# Minibinder mutations against a Chloroflexota helix-turn-helix regulator

The target is a helix-turn-helix transcriptional regulator from Chloroflexota.

Target sequence: MSVQIIKEGGVPAYAVMPYDEYLHLLGKIEDAEDIQEANEIRARIERGEEEMIPASLMRALVNGERPLRLWREYRGLTLQTLADRVGISKSYLSQIETGDRDGSIDVMKRLAAALDVSLDDII

Starting binder sequence: MFDMSKAEKKFLERILQRAKERFEKGEISEEEMKELLKKHFKKFFEPFPNEYISPSDLIEFFKLLYDKMFK

Predicted structure:
Amino acid sequence: MSVQIIKEGGVPAYAVMPYDEYLHLLGKIEDAEDIQEANEIRARIERGEEEMIPASLMRALVNGERPLRLWREYRGLTLQTLADRVGISKSYLSQIETGDRDGSIDVMKRLAAALDVSLDDII
Amino acid sequence: MFDMSKAEKKFLERILQRAKERFEKGEISEEEMKELLKKHFKKFFEPFPNEYISPSDLIEFFKLLYDKMFK
């Protein structure tokens, strides 16, 4: 790796390298971060800290089926039960599930909490 | 197909999305993208070979994600 140093007031301030070498360096950093994250995920699984998802649910989620409905059904909850826990009407929850209506951020956070998932899992 | 954690799904989706974006921008070729994905697959998969998800199950999951993300 060839690097030129540009000084300001006698102090190193900038490093200059070919753009393709810069991209390779960024790629190596990214690879290291990915490996570290993968190892952390495996450690959490080995400690029993991650919920394991059955293949049928995983396939439905990947195929773009309605995640809020999928998680509600997987948790064994009716529309009425979930709506009661969150403090909204059954009709409003039904509309959110079908995409006919957007839930407010506060409602969606309460839904995620009631289903014991993250907000990202139901959006 | 096999059971998988939400964290594993999200990790694999992010890897695929980054590869897709680079391919669409012309930063990598299709062959380079496939080799990058194979490399990450192997690293995610290798450290405990006798207790791992089978290669065919993981490949099936990657194909499902790949088809969804790339059409």

Every structure here is a computed model, and every binding outcome is a prediction rather than a measurement.

## Trial 1

Q: Is it true that I15→R + F61→Y in the binder would leave binding unaffected?

A: No, predicted binding drops, so the starting design remains the current lead. In helix 1, I15 only grazes target D34, whereas R15 forms salt bridges with target D34 and E37. In helix 3, Y61 keeps the contacts of F61 with target M58 and V62. Binder S5 loses target M52 and binder L64 loses target R59, which may outweigh the new bridges.

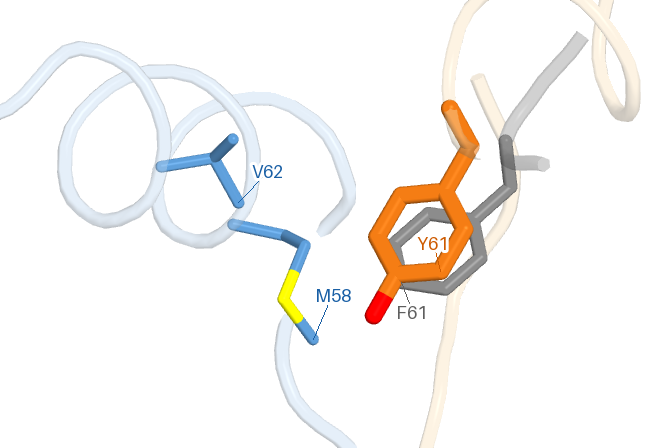
F61→Y beside target M58 and V62, with the old side chain gray, the new one orange and target residues blue. Dashes in these pictures mark polar contacts in a single prediction; the discussion ignores those that don't recur across predictions.

## Trial 2

Q: If we introduce D3→A + R18→I, should we expect the binder to improve?

A: No, expect no meaningful change, and neither mutation is kept. Position 3, in the N-terminal loop, trades target I53 for M52. In helix 1, I18 gives up the salt bridges of R18 to target E30 and D34, which suggests they are dispensable unless A3 compensates.

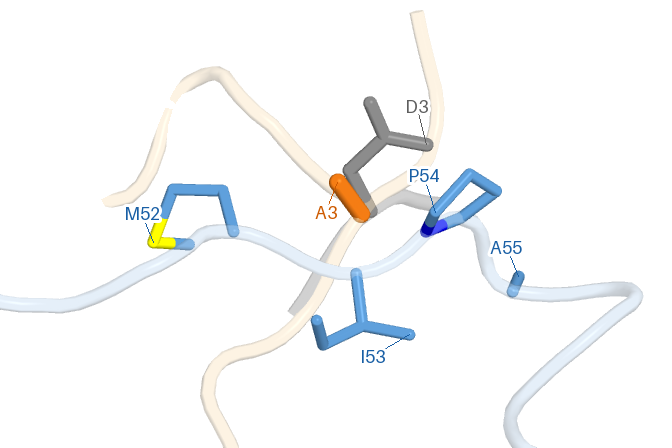
D3→A beside target M52, I53, P54 and A55.

## Trial 3

Q: Does S5→Q + F48→M strengthen the binder's hold on the target?

A: No, modelled binding gets weaker, and the current lead stands. Loop residue S5 rests against target I45, E50 and M52, and the longer Q5 loses E50. In helix 2, M48 reaches target R42, where F48 has no lasting contact. Glutamine may fit the site poorly, but either mutation could be responsible.

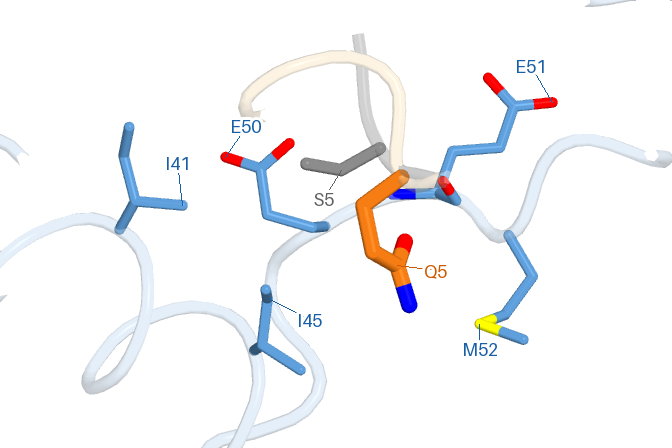
S5→Q among target I41, I45, E50, E51 and M52.

## Trial 4

Q: Is the D3→H + P49→I variant predicted to bind more strongly?

A: Yes, it appears to, and it becomes the current lead. D3 touches only target I53, while the histidine ring lies along M52, I53 and P54. In the loop after helix 2, P49 makes no stable contact, but the backbone of I49 hydrogen-bonds to target R42. Either gain could account for the improvement.

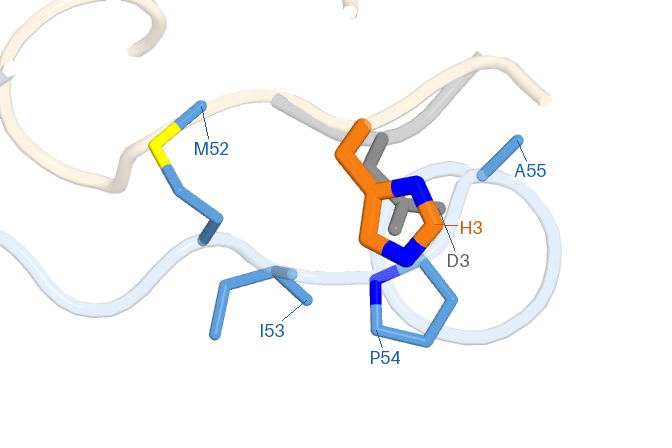
D3→H beside target M52, I53, P54 and A55.

## Trial 5

Q: Is it true that H3→E + K68→V would leave binding unaffected?

A: Yes, predicted binding is essentially unaffected, and the current lead stays. E3 keeps target M52 and I53 but lets go of P54. In helix 3, V68 still touches target V62 but lacks the packing and hydrogen bond that K68 makes with N63. These contacts seem to contribute little here.

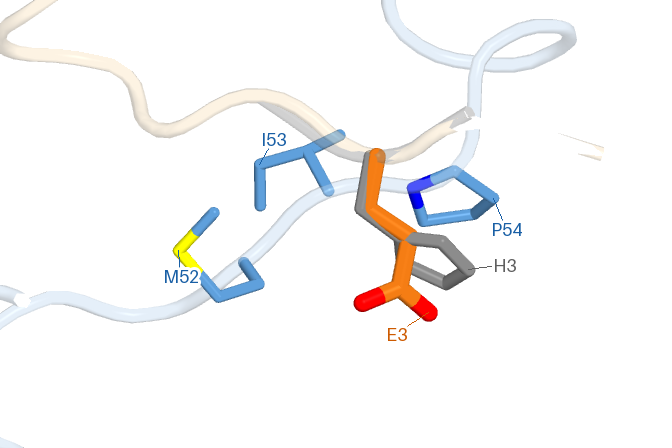
H3→E beside target M52, I53 and P54.

## Trial 6

Q: If we introduce A7→L + L65→H, should we expect an improvement?

A: No, expect a decline, so both are discarded. In helix 1, L7 keeps the contact of A7 with target I41 and adds E50, which binder S5 loses. In helix 3, H65 replaces leucine against target V62. Crowding near S5, or a polar ring on a hydrophobic valine, could explain the decline.

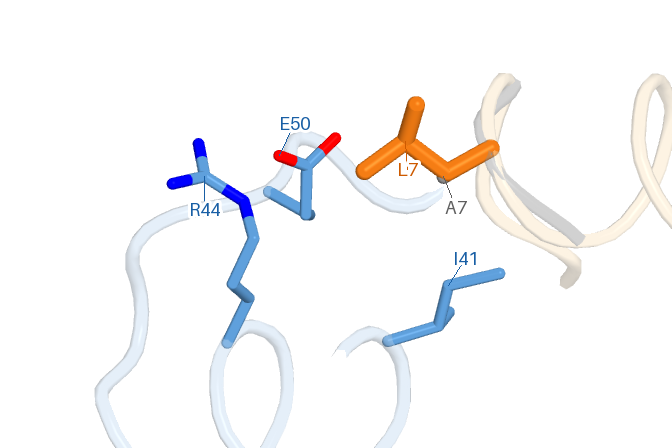
A7→L near target I41, R44 and E50.

## Trial 7

Q: Does F2→Q + F11→N tighten the binder's hold?

A: No, computed binding weakens, and the current lead is unchanged. Loop residue Q2 retains the backbone hydrogen bond to target A55 but loses the packing of F2 there. In helix 1, F11 covers target D34, E37, A38 and I41, while the small, polar N11 reaches only I41. Binder R14 also loses its salt bridge to target E37. Lost aromatic surface is a likely cause.

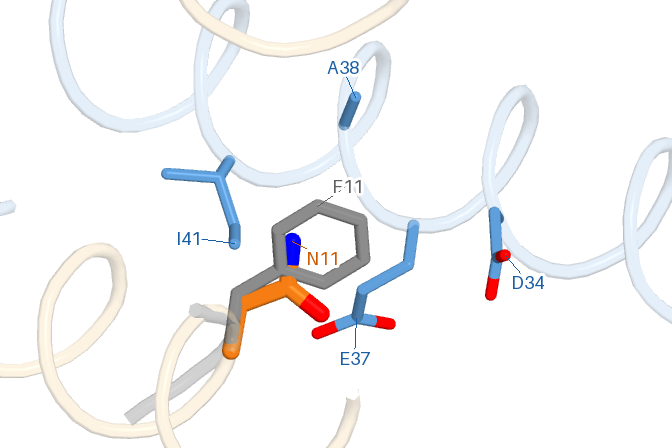
F11→N facing target D34, E37, A38 and I41.

## Trial 8

Q: Is the S5→G + K43→A variant predicted to bind more strongly?

A: No, it appears to bind far more weakly and is set aside. In the current lead, S5 touches target I45 and E50, and K43 in helix 2 lies against target I35 and forms a salt bridge with D31. Glycine may loosen the loop and alanine cannot pair with D31, but the variant's placement is too uncertain to read its contacts.

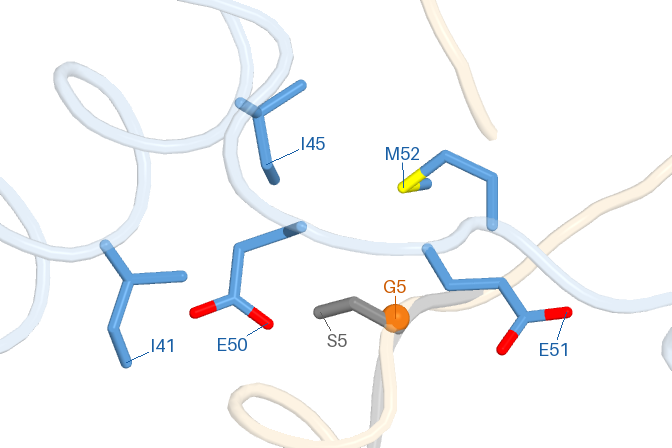
S5→G with target I41, I45, E50, E51 and M52.

## Trial 9

Q: Is it true that S5→F + K43→H would leave binding unaffected?

A: No, predicted binding falls, and the current lead stays. F5 adds target E51 and M52 to the contacts of serine, but H43 loses both target D31 and I35. Despite some gains elsewhere, binder H3 slips off target I53 and binder F61 off target V62. The missing salt bridge or a shift caused by the bulky ring may be to blame.

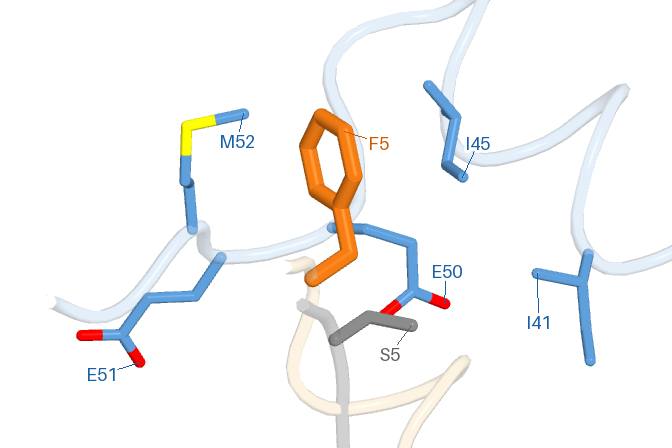
S5→F among target I41, I45, E50, E51 and M52.

## Trial 10

Q: If we introduce F44→S + L64→F, should we expect an improvement?

A: Yes, improvement is expected, and this becomes the current lead. In helix 2, the much smaller S44 still touches target D34 and I35. In helix 3, F64 keeps the contacts of leucine with target R59 and V62 and extends to N63, while binder F61 shifts from target V62 to R59. Broader packing by helix 3 may help, as may less bulk at position 44.

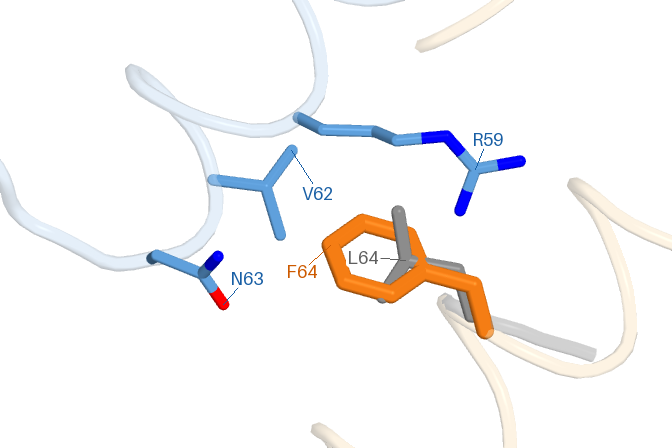
L64→F against target R59, V62 and N63.

## Trial 11

Q: Does K6→Q + R14→Y strengthen the binder's hold?

A: No, modelled binding stays roughly where it was, and neither mutation is adopted. Both lie in helix 1. Q6 trades target I53 for M58 and replaces the salt bridge to target D121 with a hydrogen bond. Y14 loses the bridges of R14 to target D34 and E37 and only skims D34. Binder K10 now pairs with target D121, perhaps offsetting the losses.

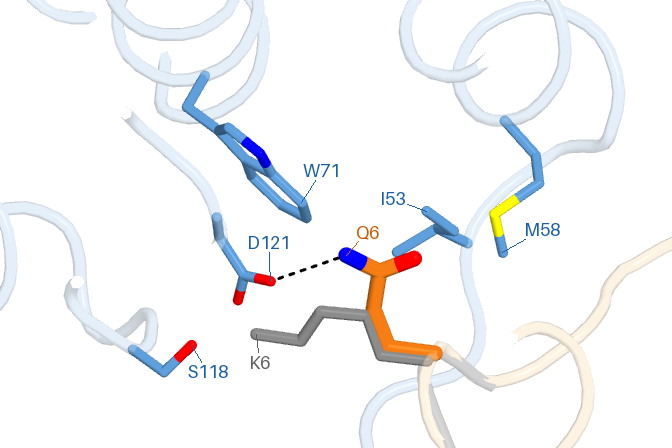
K6→Q near target I53, M58, W71, S118 and D121.

## Trial 12

Q: Is the H3→E + I15→L variant predicted to bind more strongly?

A: No, it appears to bind more weakly, so the current lead remains. E3 again loses target P54, and L15, like I15, only brushes target D34. Since H3→E is tolerated in trial 5, suspicion falls on L15, but the two trials start from different designs and the contacts offer no clear explanation.

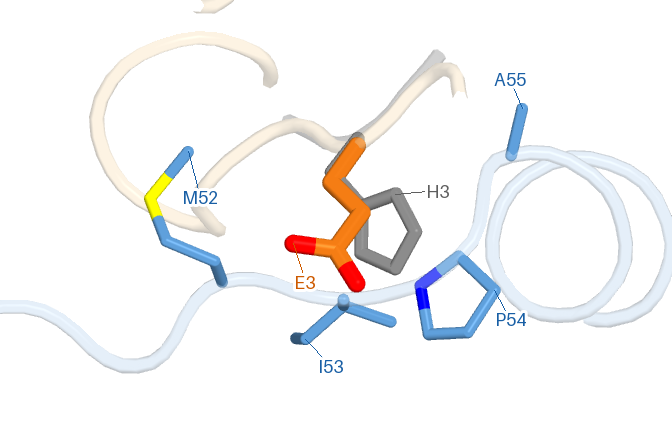
H3→E beside target M52, I53, P54 and A55.

## Trial 13

Q: Is it true that H3→L + S44→E would leave binding unaffected?

A: No, predicted binding drops sharply, and both are discarded. L3 preserves the contacts of histidine with target M52, I53 and P54, whereas E44 loses target D34 and I35. Binder F2, F48 and F61 also lose target A55, A38 and M58, respectively. A longer polar side chain may fit position 44 poorly, especially an acidic one beside target D34.

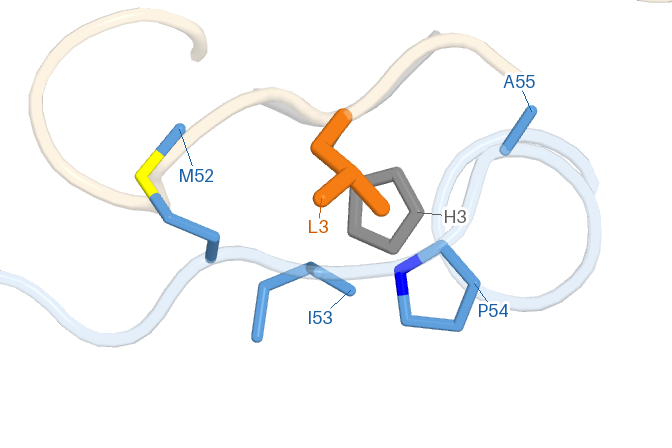
H3→L beside target M52, I53, P54 and A55.

## Trial 14

Q: If we introduce H3→M + F61→A, should we expect an improvement?

A: No, expect a steep decline, leaving the current lead in place. M3 touches the same target residues as H3. A61, however, cannot reach target M58 and R59 as F61 does, and binder F64 loses R59 too. The missing ring in helix 3 is the likelier cause.

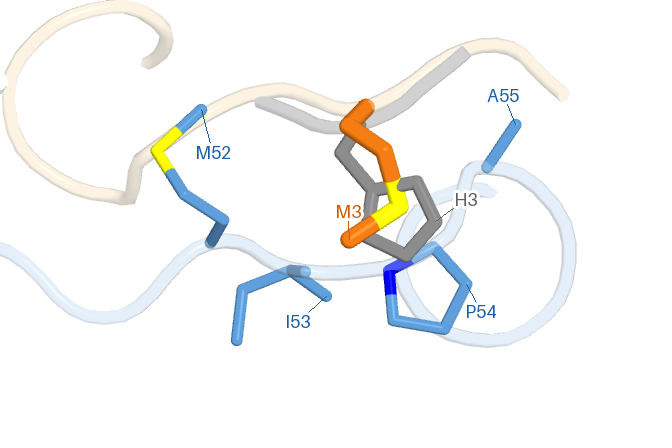
H3→M beside target M52, I53, P54 and A55.

## Trial 15

Q: Does E8→R + S44→Q give the binder a firmer hold?

A: No, computed binding gets much weaker, and neither is kept. In helix 1, E8 rests on target I45, while R8 only grazes I41, R42 and I45 and may be repelled by R42. Q44 keeps the contacts of serine with target D34 and I35. A longer polar residue at 44 again accompanies a large decline, though these contacts do not show why.

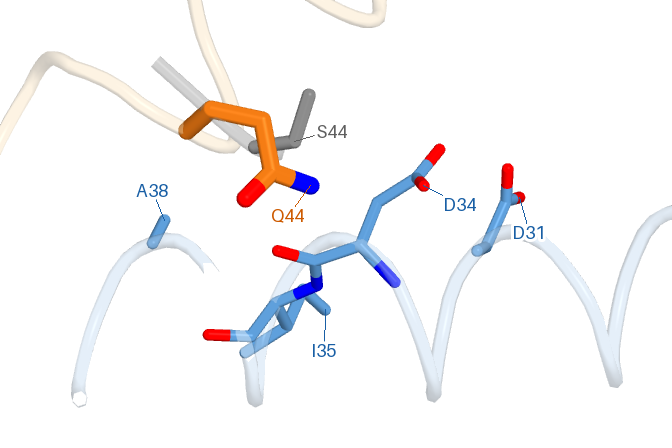
S44→Q facing target D31, D34, I35 and A38.

## Trial 16

Q: Is the F2→N + E13→A variant predicted to bind more strongly?

A: No, it appears to bind far more weakly, and the current lead stands. The model cannot place this variant reliably, so its contacts are unknown. In the current lead, F2 lies against target A55 and shares a backbone hydrogen bond with it, while E13 in helix 1 scarcely meets target V62. Together with trial 7, this hints that the ring at position 2 matters.

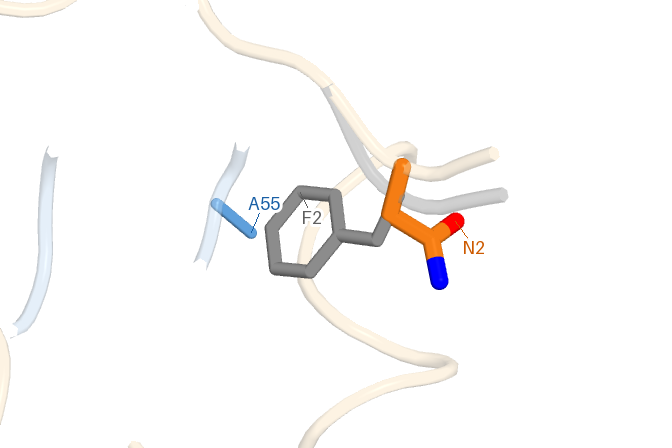
F2→N beside target A55.

## Trial 17

Q: Is it true that S5→I + I49→A would leave binding unaffected?

A: No, predicted binding falls steeply, and both are dropped. I5 adds target I41 and M52 to the contacts of serine with I45 and E50. Neither I49 in the current lead nor A49 holds a lasting target contact. The contacts do not explain the loss, but position 5 may specifically suit serine, or I49 may support the binder's own fold.

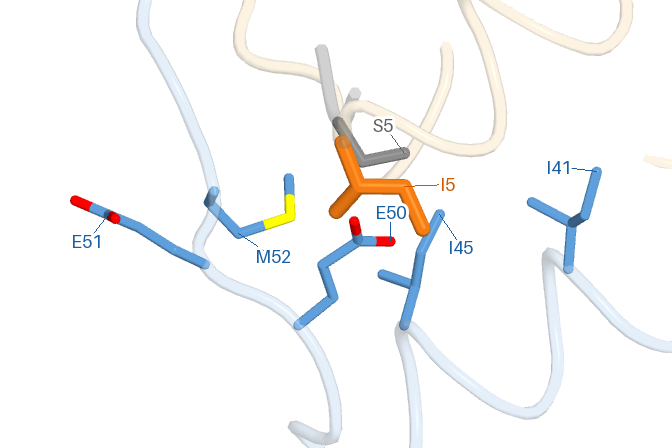
S5→I among target I41, I45, E50, E51 and M52.

## Trial 18

Q: If we introduce K9→N + F48→L, should we expect an improvement?

A: Yes, improvement is expected, and this becomes the current lead. In helix 1, N9 touches target M58 as K9 does, and in helix 2, L48 keeps the contacts of F48 with target A38 and I41. Elsewhere, binder M1, S5 and I15 gain target P54, M52 and D34, respectively, while S5 loses target I45 and binder K6 loses target I53. The binder may settle into a better fit, but neither mutation can take sole credit.

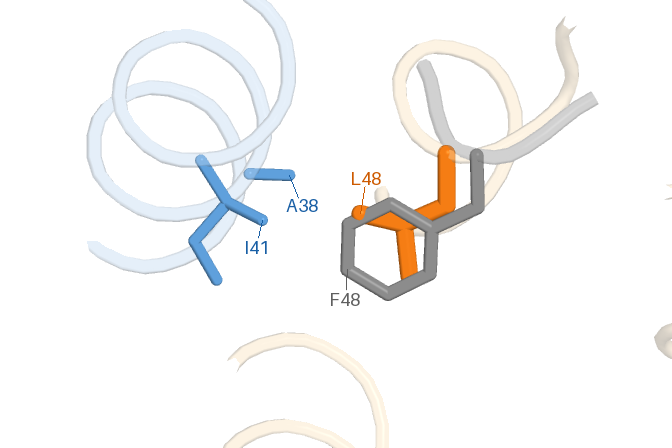
F48→L against target A38 and I41.

## What the target wants from a binder

The best design carries D3→H + K9→N + F44→S + P49→I + F48→L + L64→F and is predicted to bind far better than the start, with a confidently modelled interface.

Final binder sequence: MFHMSKAENKFLERILQRAKERFEKGEISEEEMKELLKKHFKKSFEPLINEYISPSDLIEFFKFLYDKMFK

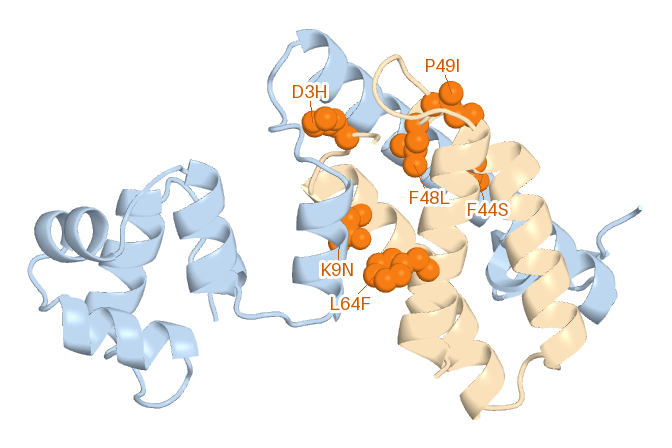
The final complex, with the target pale blue, the binder pale orange and side chains that differ from the start as orange spheres.

Because every trial pairs mutations, preferences at single positions are inferences. The predictions favor an N-terminal loop lying along target M52 through A55, held by backbone hydrogen bonds from binder F2 and M4. They favor phenylalanine at position 2, histidine at 3 and serine at 5, where every replacement tried, smaller or larger, accompanies a decline.

They also favor hydrophobic packing on the target's helices: binder F11 and L48 over target A38 and I41, and binder F61, F64 and L65 along the surface formed by target M58, R59, V62 and N63. Binder K6, R14, R18 and R22 meet the acidic target residues D121, E37, D34 and E30, although variants lacking K6 and R14, or R18, fare about the same. Binder I15, K43, S44 and I49 appear worth keeping.

The predictions argue against stripping the rings from binder positions 2, 11 and 61, putting glutamate or glutamine at 44, and adding bulk at 5 simply to touch more of the target.